Minibinder design against an EfeO-type cupredoxin-like protein

The target is an EfeO-type cupredoxin-like domain-containing protein from the Terrabacteria group.

Target sequence: MAFALPAACGGAGQPPTETLQAPESSAASGAPAASVPAAPGQTVQVRIVNFAFDPAELTIPAGTTVVWTNEDQAPHTVTSVDGSFRSDGNLATGDVYRFTFTTPGTFAYICAIHGSMKATVVVTSGRSY

Starting binder: QSFFFSKKEFKKIKAEIMLIATSIAEKLMKENGIDSKEILIKVAKAFGKILNELEKLNEKANA

The predicted pose of the binder on its target:
């Protein structure tokens, strides 16, 4: 059971946390281009406004921290469908929720109060071509 | 007398009323096949204005 996200071992500066990551492409020997690791943790904003997440579809590299800010007078939540992230209860006006995405994948989420509010975060591997 | 609320209590009441009003409005719109968020936004604005005015009165009552 050592599948606890050893992202746990992930100091923020270490994009890949898996020991058995497929070798980053076959150009392991003396990578000529700067062996570009995943970008260091970036921060991206998502506005919760007018009963929507803006943007509703967000694509980010792994290691990115997303910051949700509730700009509505109504309270909202950030609640992932798969349970991997969830705000600490309701976000009142001006409240902020942060989450750092370390695992590539597609993560759907909603407001648990207003079920019509849906959005998605697509997390790419930190290595671009 | 006992209707006077602290600032923290009133802020919580505003959030609860907004939650209830907008949740009901969304459900009613969905049941009637209305998929536009414009009415929901208008409901939230109207309740927000009313609640802000009531909050001012509550602050006066506590002064």
């Amino acid at each position: 059971m050592a599948f606890a996200l050893p992202a746990a071992c992930g100091g923020a500066g270490q994009p890949p946390t898996e020991t058995l990551q497929a070798p980053e492409s076959s150009a392991a020997s003396g990578a000529p281009a700067a062996s570009v690791p995943a970008a260091p943790g970036q921060t991206v904003q998502v506005r919760i406004v007018n009963f929507a997440f803006d943007p509703a579809e967000l694509t980010i590299p792994a290691g990115t921290t997303v910051v949700w800010t509730n700009e509505d007078q109504a309270p909202h939540t950030v609640t992932s469908v798969d349970g991997s992230f969830r705000s600490d209860g309701n976000l009142a006006t001006g409240d902020v929720y942060r989450f750092t995405f370390t695992t590539p994948g597609t993560f759907a989420y909603i407001c648990a109060i207003h079920g019509s509010m849906k959005a998605t975060v697509v997390v790419t591997s930190g290595r671009s071509y | 007398q006992s209707f006077f609320f602290s600032k923290k209590e009133f802020k919580k009441i505003k959030a609860e009323i907004m939650l209830i009003a907008t949740s009901i409005a969304e459900k009613l719109m969905k049941e009637n096949g209305i998929d536009s968020k414009e009415i929901l936004i208008k409901v939230a604005k109207a309740f927000g204005k009313i609640l802000n005015e009531l909050e001012k009165l509550n602050e006066k009552a506590n002064a």

All structures and effects on binding described here are computed, not measured.

Round 1 makes two swaps in the starting binder, Leu19Pro and Lys37Thr. Leu19, in the first helix, packs against the target's Pro75 and Ile113. Lys37, in the loop between the helices, rests on the target's Phe51 and hydrogen-bonds to its backbone. The pair is predicted to weaken binding greatly, and the starting design remains the parent. No reliable pose emerges. Proline may disrupt the helix and threonine may fall short of Phe51, but the effects cannot be separated.

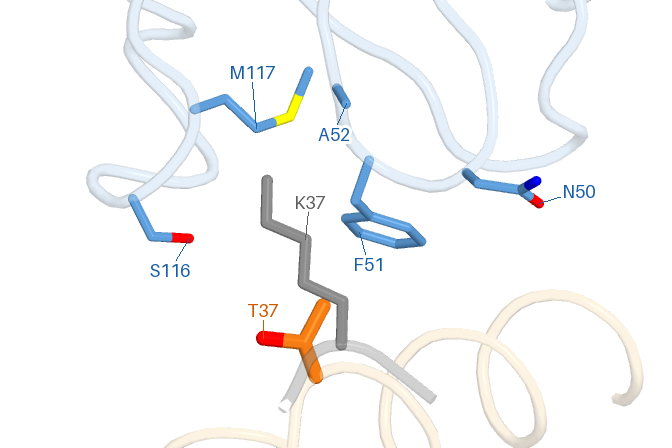
Lys37Thr near the target's Asn50, Phe51 and Ser116, with the old side chain gray, the new one orange and target residues blue. Throughout, dashed lines are the polar contacts of just the one model drawn; the text counts only contacts that most of the models share.

Round 2 changes only the binder's loop lysine, with its hydrogen bond to the target's Phe51, through Lys37Glu. Predicted binding weakens, so the swap is dropped. The binder's placement is uncertain. Lysine probably donates its bond to a backbone carbonyl, which a negatively charged glutamate cannot do.

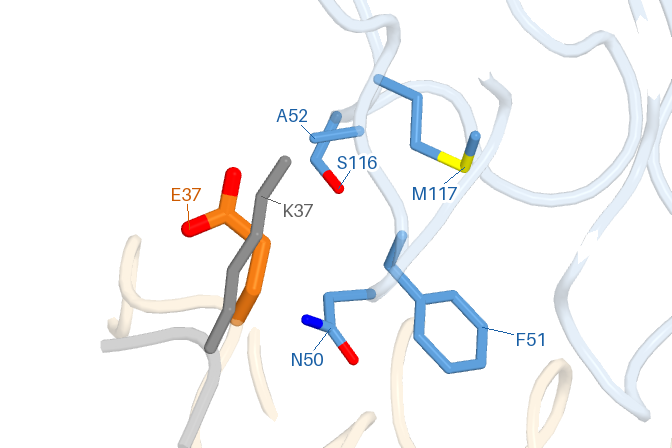
Lys37Glu beside the target's Asn50, Phe51 and Ala52.

Round 3 tries Leu40Arg in the second helix, where leucine packs against the target's Phe51. This is predicted to weaken binding, and the parent stands. Arginine still touches Phe51 and adds a hydrogen bond to the target's Ser116, but the binder's Glu26 loses its bonds to Ser116 and its Lys37 loses the bond to Phe51. The long, charged side chain seems to displace more than it supplies.

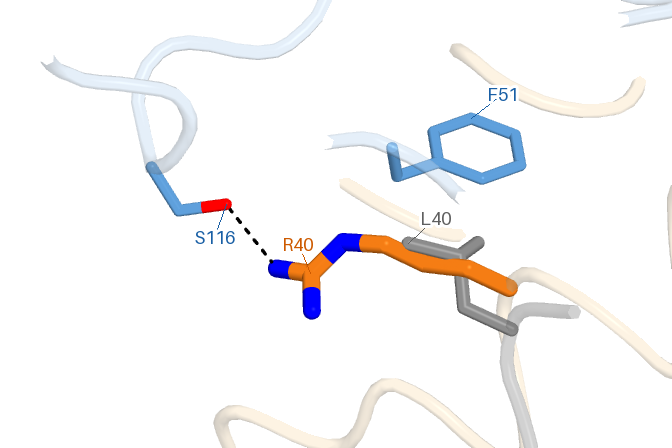
Leu40Arg with the target's Phe51 and Ser116.

Round 4 pairs Ile39Leu with Ile41Gln, both in the second helix. Ile39 has no persistent contact with the target, while Ile41 lies against the target's Asn50. Binding is predicted to weaken, and neither swap is kept. Leu39 likewise makes no lasting contact, Gln41 leans on the target's Phe51 instead of Asn50, and the binder's Lys37 loses its backbone bond. Position 41 is the likelier cause, though it is not isolated here.

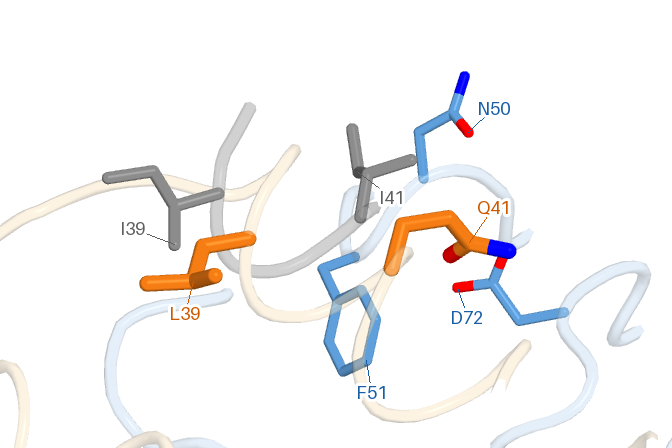
Ile41Gln and Ile39Leu, with the target's Asn50, Phe51 and Asp72.

Round 5 makes Asp35Glu at a binder loop position with no regular partner on the target. Predicted binding is essentially unchanged, and the parent keeps aspartate. Glutamate finds no partner either, so a longer side chain of the same charge probably matters little here.

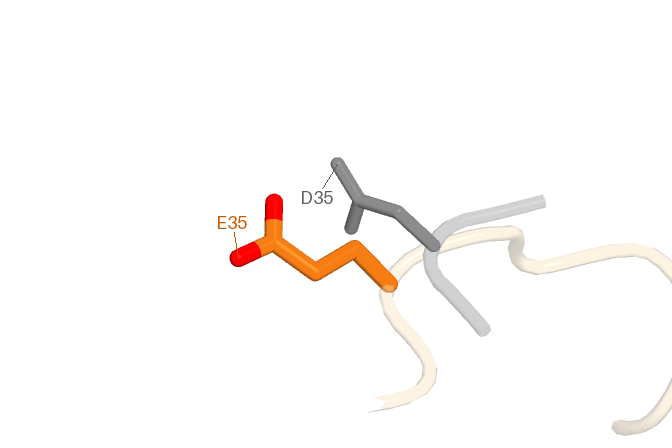
Asp35Glu, with no target residue close enough to be drawn.

Round 6 combines Glu26Thr and Lys37Tyr. Glu26, in the first helix, packs against the target's His114 and hydrogen-bonds to the side chain and backbone of its Ser116, while Lys37 holds the target's Phe51. Together the swaps are predicted to weaken binding and are discarded. The model cannot place the binder with confidence. Lost bonds at either site, or the bulk of tyrosine, could be responsible.

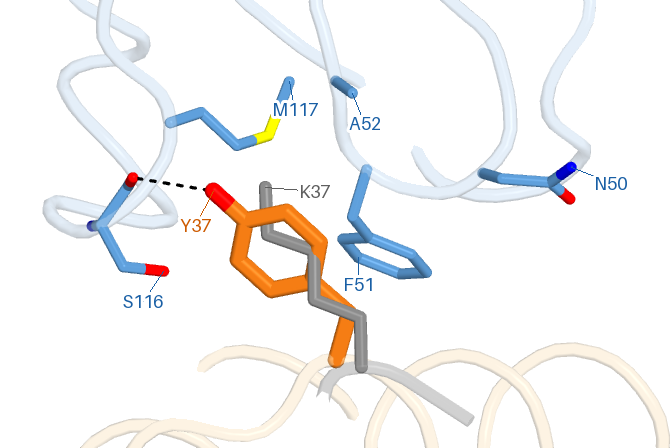
Lys37Tyr near the target's Phe51, Ser116 and Met117.

Round 7 puts Lys37Gln at the binder's loop contact with the target's Phe51. The prediction is for about the same binding, and lysine stays. Glutamine preserves the backbone bond to Phe51 and trades the packing for a hydrogen bond to the target's Ser116. Since glutamate has nearly the same shape and fares worse, this position appears to need a slender hydrogen-bond donor, with positive charge optional.

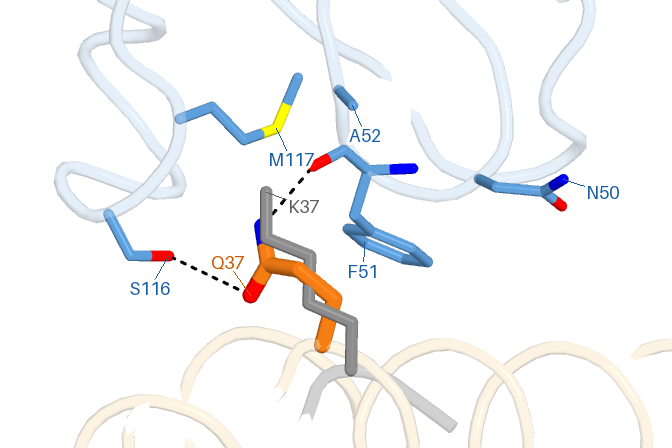
Lys37Gln with the target's Phe51, Ala52 and Ser116.

Round 8 takes Glu26Thr alone, replacing the binder's link to the target's His114 and Ser116. No real change in binding is predicted, and the parent is retained. Threonine only grazes the target's Ile113 and His114, so the glutamate's bonds seem dispensable. In hindsight, the setback in round 6 points to Tyr37 or to the combination, and the one in round 3 probably involves more than Glu26.

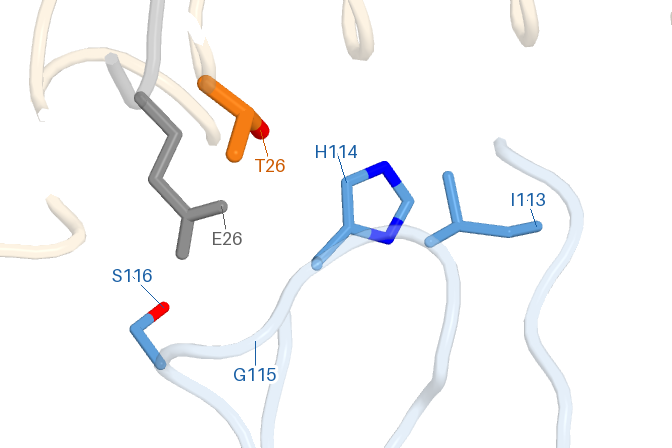
Glu26Thr facing the target's Ile113, His114, Gly115 and Ser116.

Round 9 makes Leu40Ile, where the binder's leucine rests on the target's Phe51. Predicted binding holds steady, and the swap is not adopted. Isoleucine packs against the same ring, suggesting that either medium-sized hydrocarbon side chain will serve.

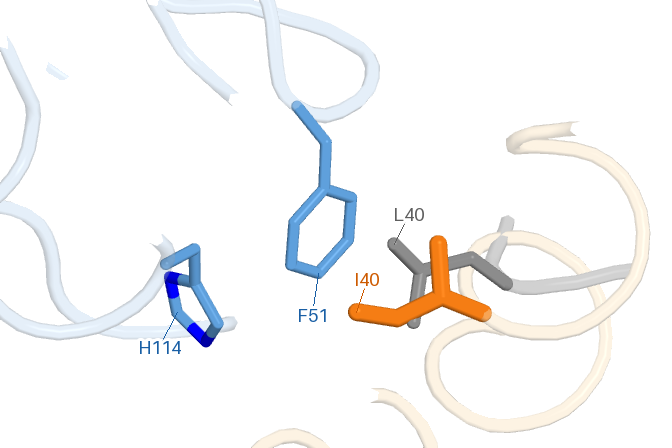
Leu40Ile with the target's Phe51 and His114.

Round 10 joins Ala15Gly to Leu40Lys. Ala15, in the first helix, just brushes the target's Pro75, and Leu40 covers its Phe51. A large weakening of binding is predicted, and both swaps are dropped. There is no trustworthy pose to inspect. Glycine may loosen the helix, and lysine brings charge to a nonpolar contact, as arginine did, but neither can be blamed alone.

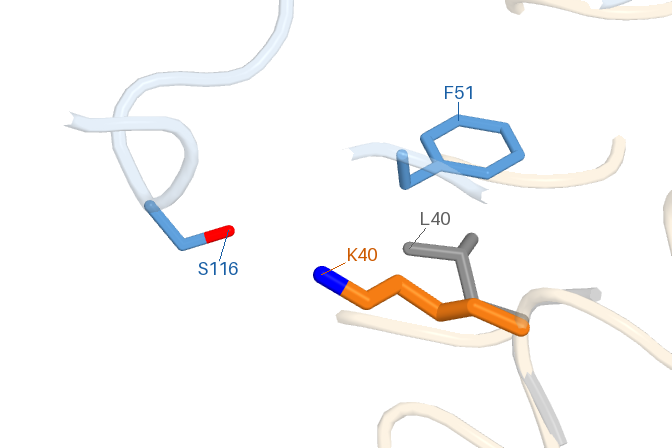
Leu40Lys near the target's Phe51 and Ser116.

Round 11 tries Ile41Ala, at the binder's contact with the target's Asn50. The swap is predicted to weaken binding, so isoleucine remains. The resulting pose is too uncertain to read. Alanine is presumably too short to reach Asn50, a contact that glutamine also gave up in round 4.

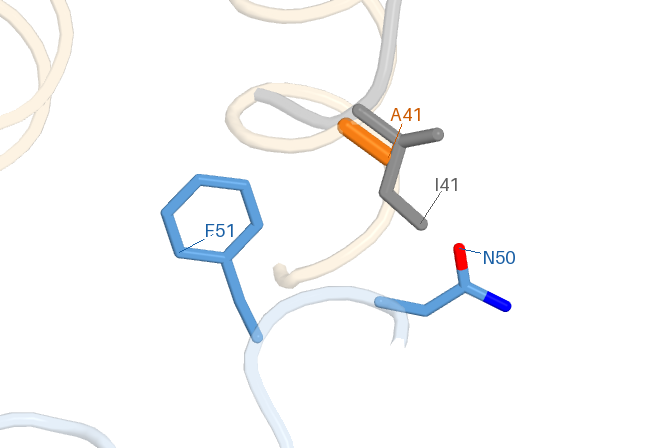
Ile41Ala beside the target's Asn50 and Phe51.

Round 12 makes Ala44Asp in the second helix, where alanine packs against the target's Phe51. This is predicted to strengthen binding greatly, and the design becomes the new parent. Aspartate keeps the Phe51 contact, packs against the target's Gln73 and hydrogen-bonds to the backbone of Gln73 and Ala74. The binder's Thr22 also gains contact with Ala74. A short carboxylate suits exposed backbone NH groups, and these bonds apparently outweigh any repulsion from the target's nearby Asp72.

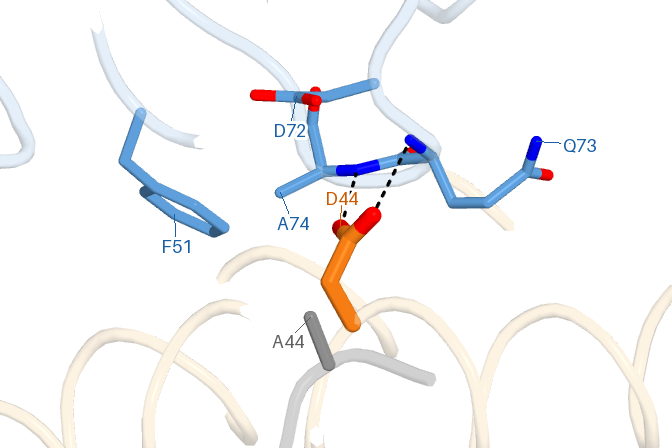
Ala44Asp with the target's Phe51, Asp72, Gln73 and Ala74.

Round 13 follows with Asp44Pro, replacing the binder residue bonded to the backbone of the target's Gln73 and Ala74. Predicted binding weakens sharply, and Asp44 stays. No dependable pose is found. Proline's side chain cannot form those bonds and is likely to bend the second helix.

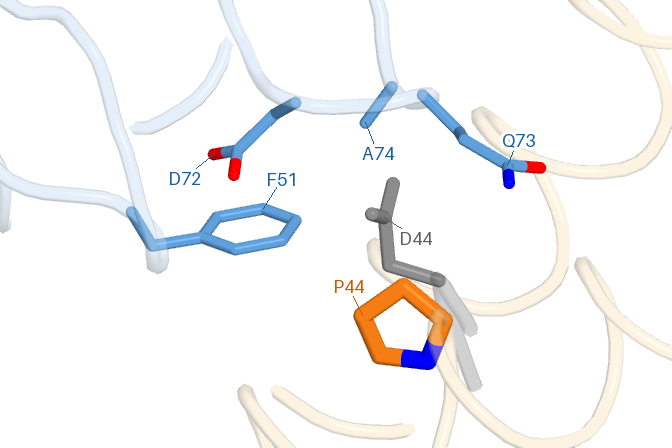
Asp44Pro near the target's Phe51, Gln73 and Ala74.

Round 14 pairs Thr22Asn with Asp44Glu. Thr22, in the first helix, packs against the target's Phe51 and Ala74 and hydrogen-bonds to its His114, while Asp44 grips the target backbone at Gln73 and Ala74. The two are predicted to weaken binding greatly, leaving the parent in place. The binder's position is again unresolved. Asparagine lacks threonine's methyl group and glutamate may overshoot the backbone, so either could spoil a close fit.

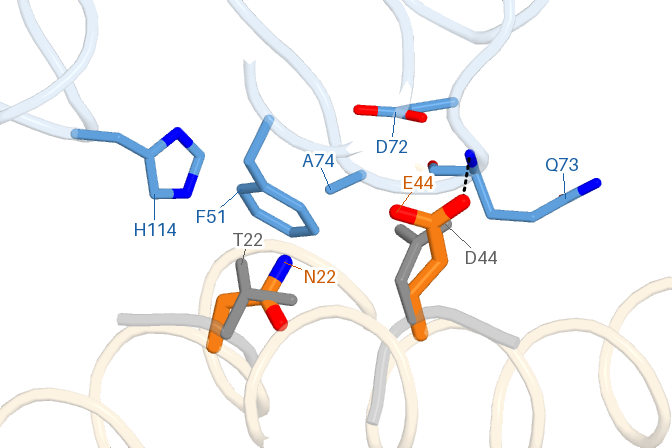
Asp44Glu and Thr22Asn with the target's Phe51, Gln73, Ala74 and His114.

Round 15 makes Ala15Ser and Ser23Leu in the first helix. Ala15 lightly touches the target's Pro75 and Ala92, and Ser23 only just reaches its Ile113. The pair is predicted to strengthen binding, and both swaps join Asp44 in the new parent. Ser15 makes the same faint contacts as alanine, whereas Leu23 packs against Ile113. That added hydrophobic contact is the likelier explanation, although neither swap is tested alone.

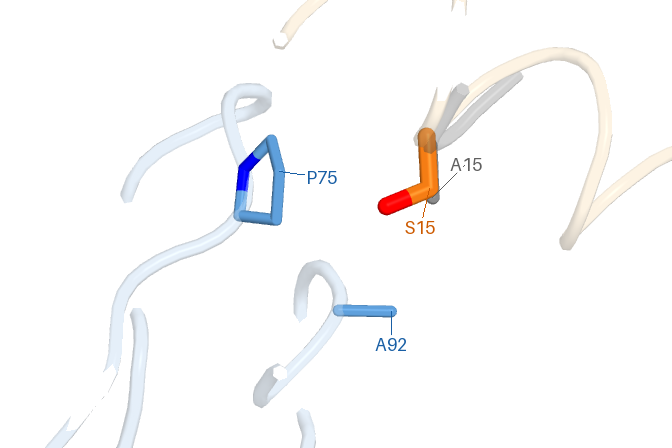
Ala15Ser beside the target's Pro75 and Ala92.

Round 16 tries Met18Tyr and Glu26Phe in the first helix. Met18 lies against the target's Gln73 and Ala74. In this parent, Glu26 packs against the target's His114 and hydrogen-bonds to its Ser116 and to the backbone of its Gly115. Much weaker binding is predicted, and neither swap is kept. Tyr18 retains methionine's partners, and Phe26 touches all of glutamate's without hydrogen-bonding. The binder's Ile41 gains contact with the target's Phe51, but its Leu23 comes away from Ile113. One or both rings may be shifting the binder out of its fit.

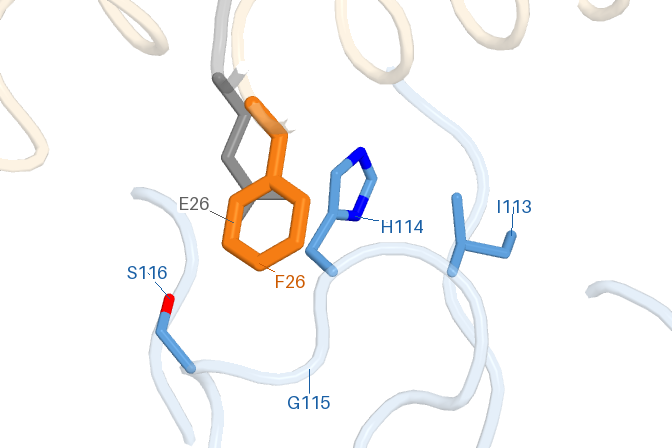
Glu26Phe facing the target's His114, Gly115 and Ser116.

Round 17 makes Lys37Trp, again at the binder residue that touches the target's Phe51 and bonds to its backbone. Binding is predicted to weaken greatly, and the parent is unchanged. Tryptophan packs against the target's Phe51 and Ser116 but makes no backbone bond. The binder's Glu26 loses its bond to the target's Gly115, while its Lys11 gains one to the backbone of the target's Thr93. A bulky, rigid ring seems unable to stand in for the slender donor.

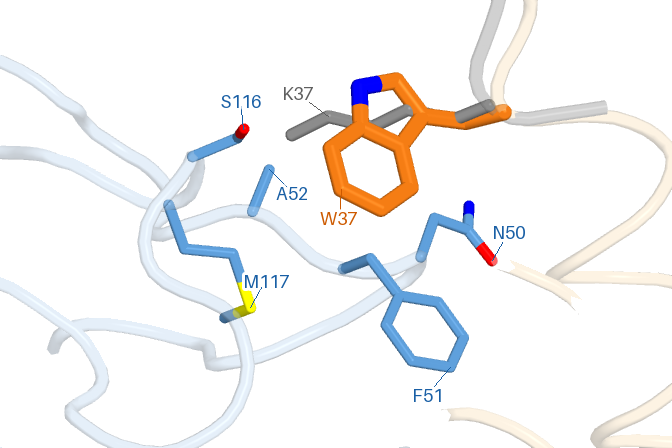
Lys37Trp with the target's Phe51, Ser116 and Met117.

The best design overall comes from round 15 and carries Ala15Ser, Ser23Leu and Ala44Asp. It has a confidently modelled interface and is predicted to bind far more strongly than the starting binder.

Final binder: QSFFFSKKEFKKIKSEIMLIATLIAEKLMKENGIDSKEILIKVDKAFGKILNELEKLNEKANA

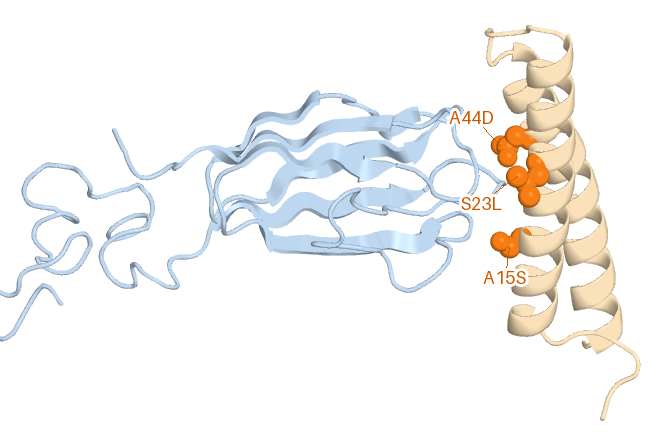
The final complex, with the target pale blue, the binder pale orange and side chains that differ from the start as orange spheres.

The predictions favor a binder that surrounds the target's Phe51 and hydrogen-bonds to the loop backbone nearby. The clearest preference is for aspartate at binder position 44, facing the target's Gln73 and Ala74. Position 37 favors a slender donor, lysine or glutamine, for the Phe51 backbone. Position 40 takes leucine or isoleucine against the ring, and position 41 does best with isoleucine against the target's Asn50.

On the first helix, the favored design sets Met18 against the target's Gln73 and Ala74, Leu19 and Leu23 against its Ile113, and Thr22 between its Phe51 and His114, though these positions were changed only in pairs. Binder position 26 accepts glutamate or threonine. The binder's Lys11 forms a modelled salt bridge with the target's Asp95, whose value is untested.

The predictions argue against glutamate or tryptophan at binder position 37, arginine at 40, alanine at 41 and proline at 44. Paired swaps also cast doubt on proline or glycine in the first helix, lysine at 40, glutamate at 44 and aromatic rings at 18 and 26.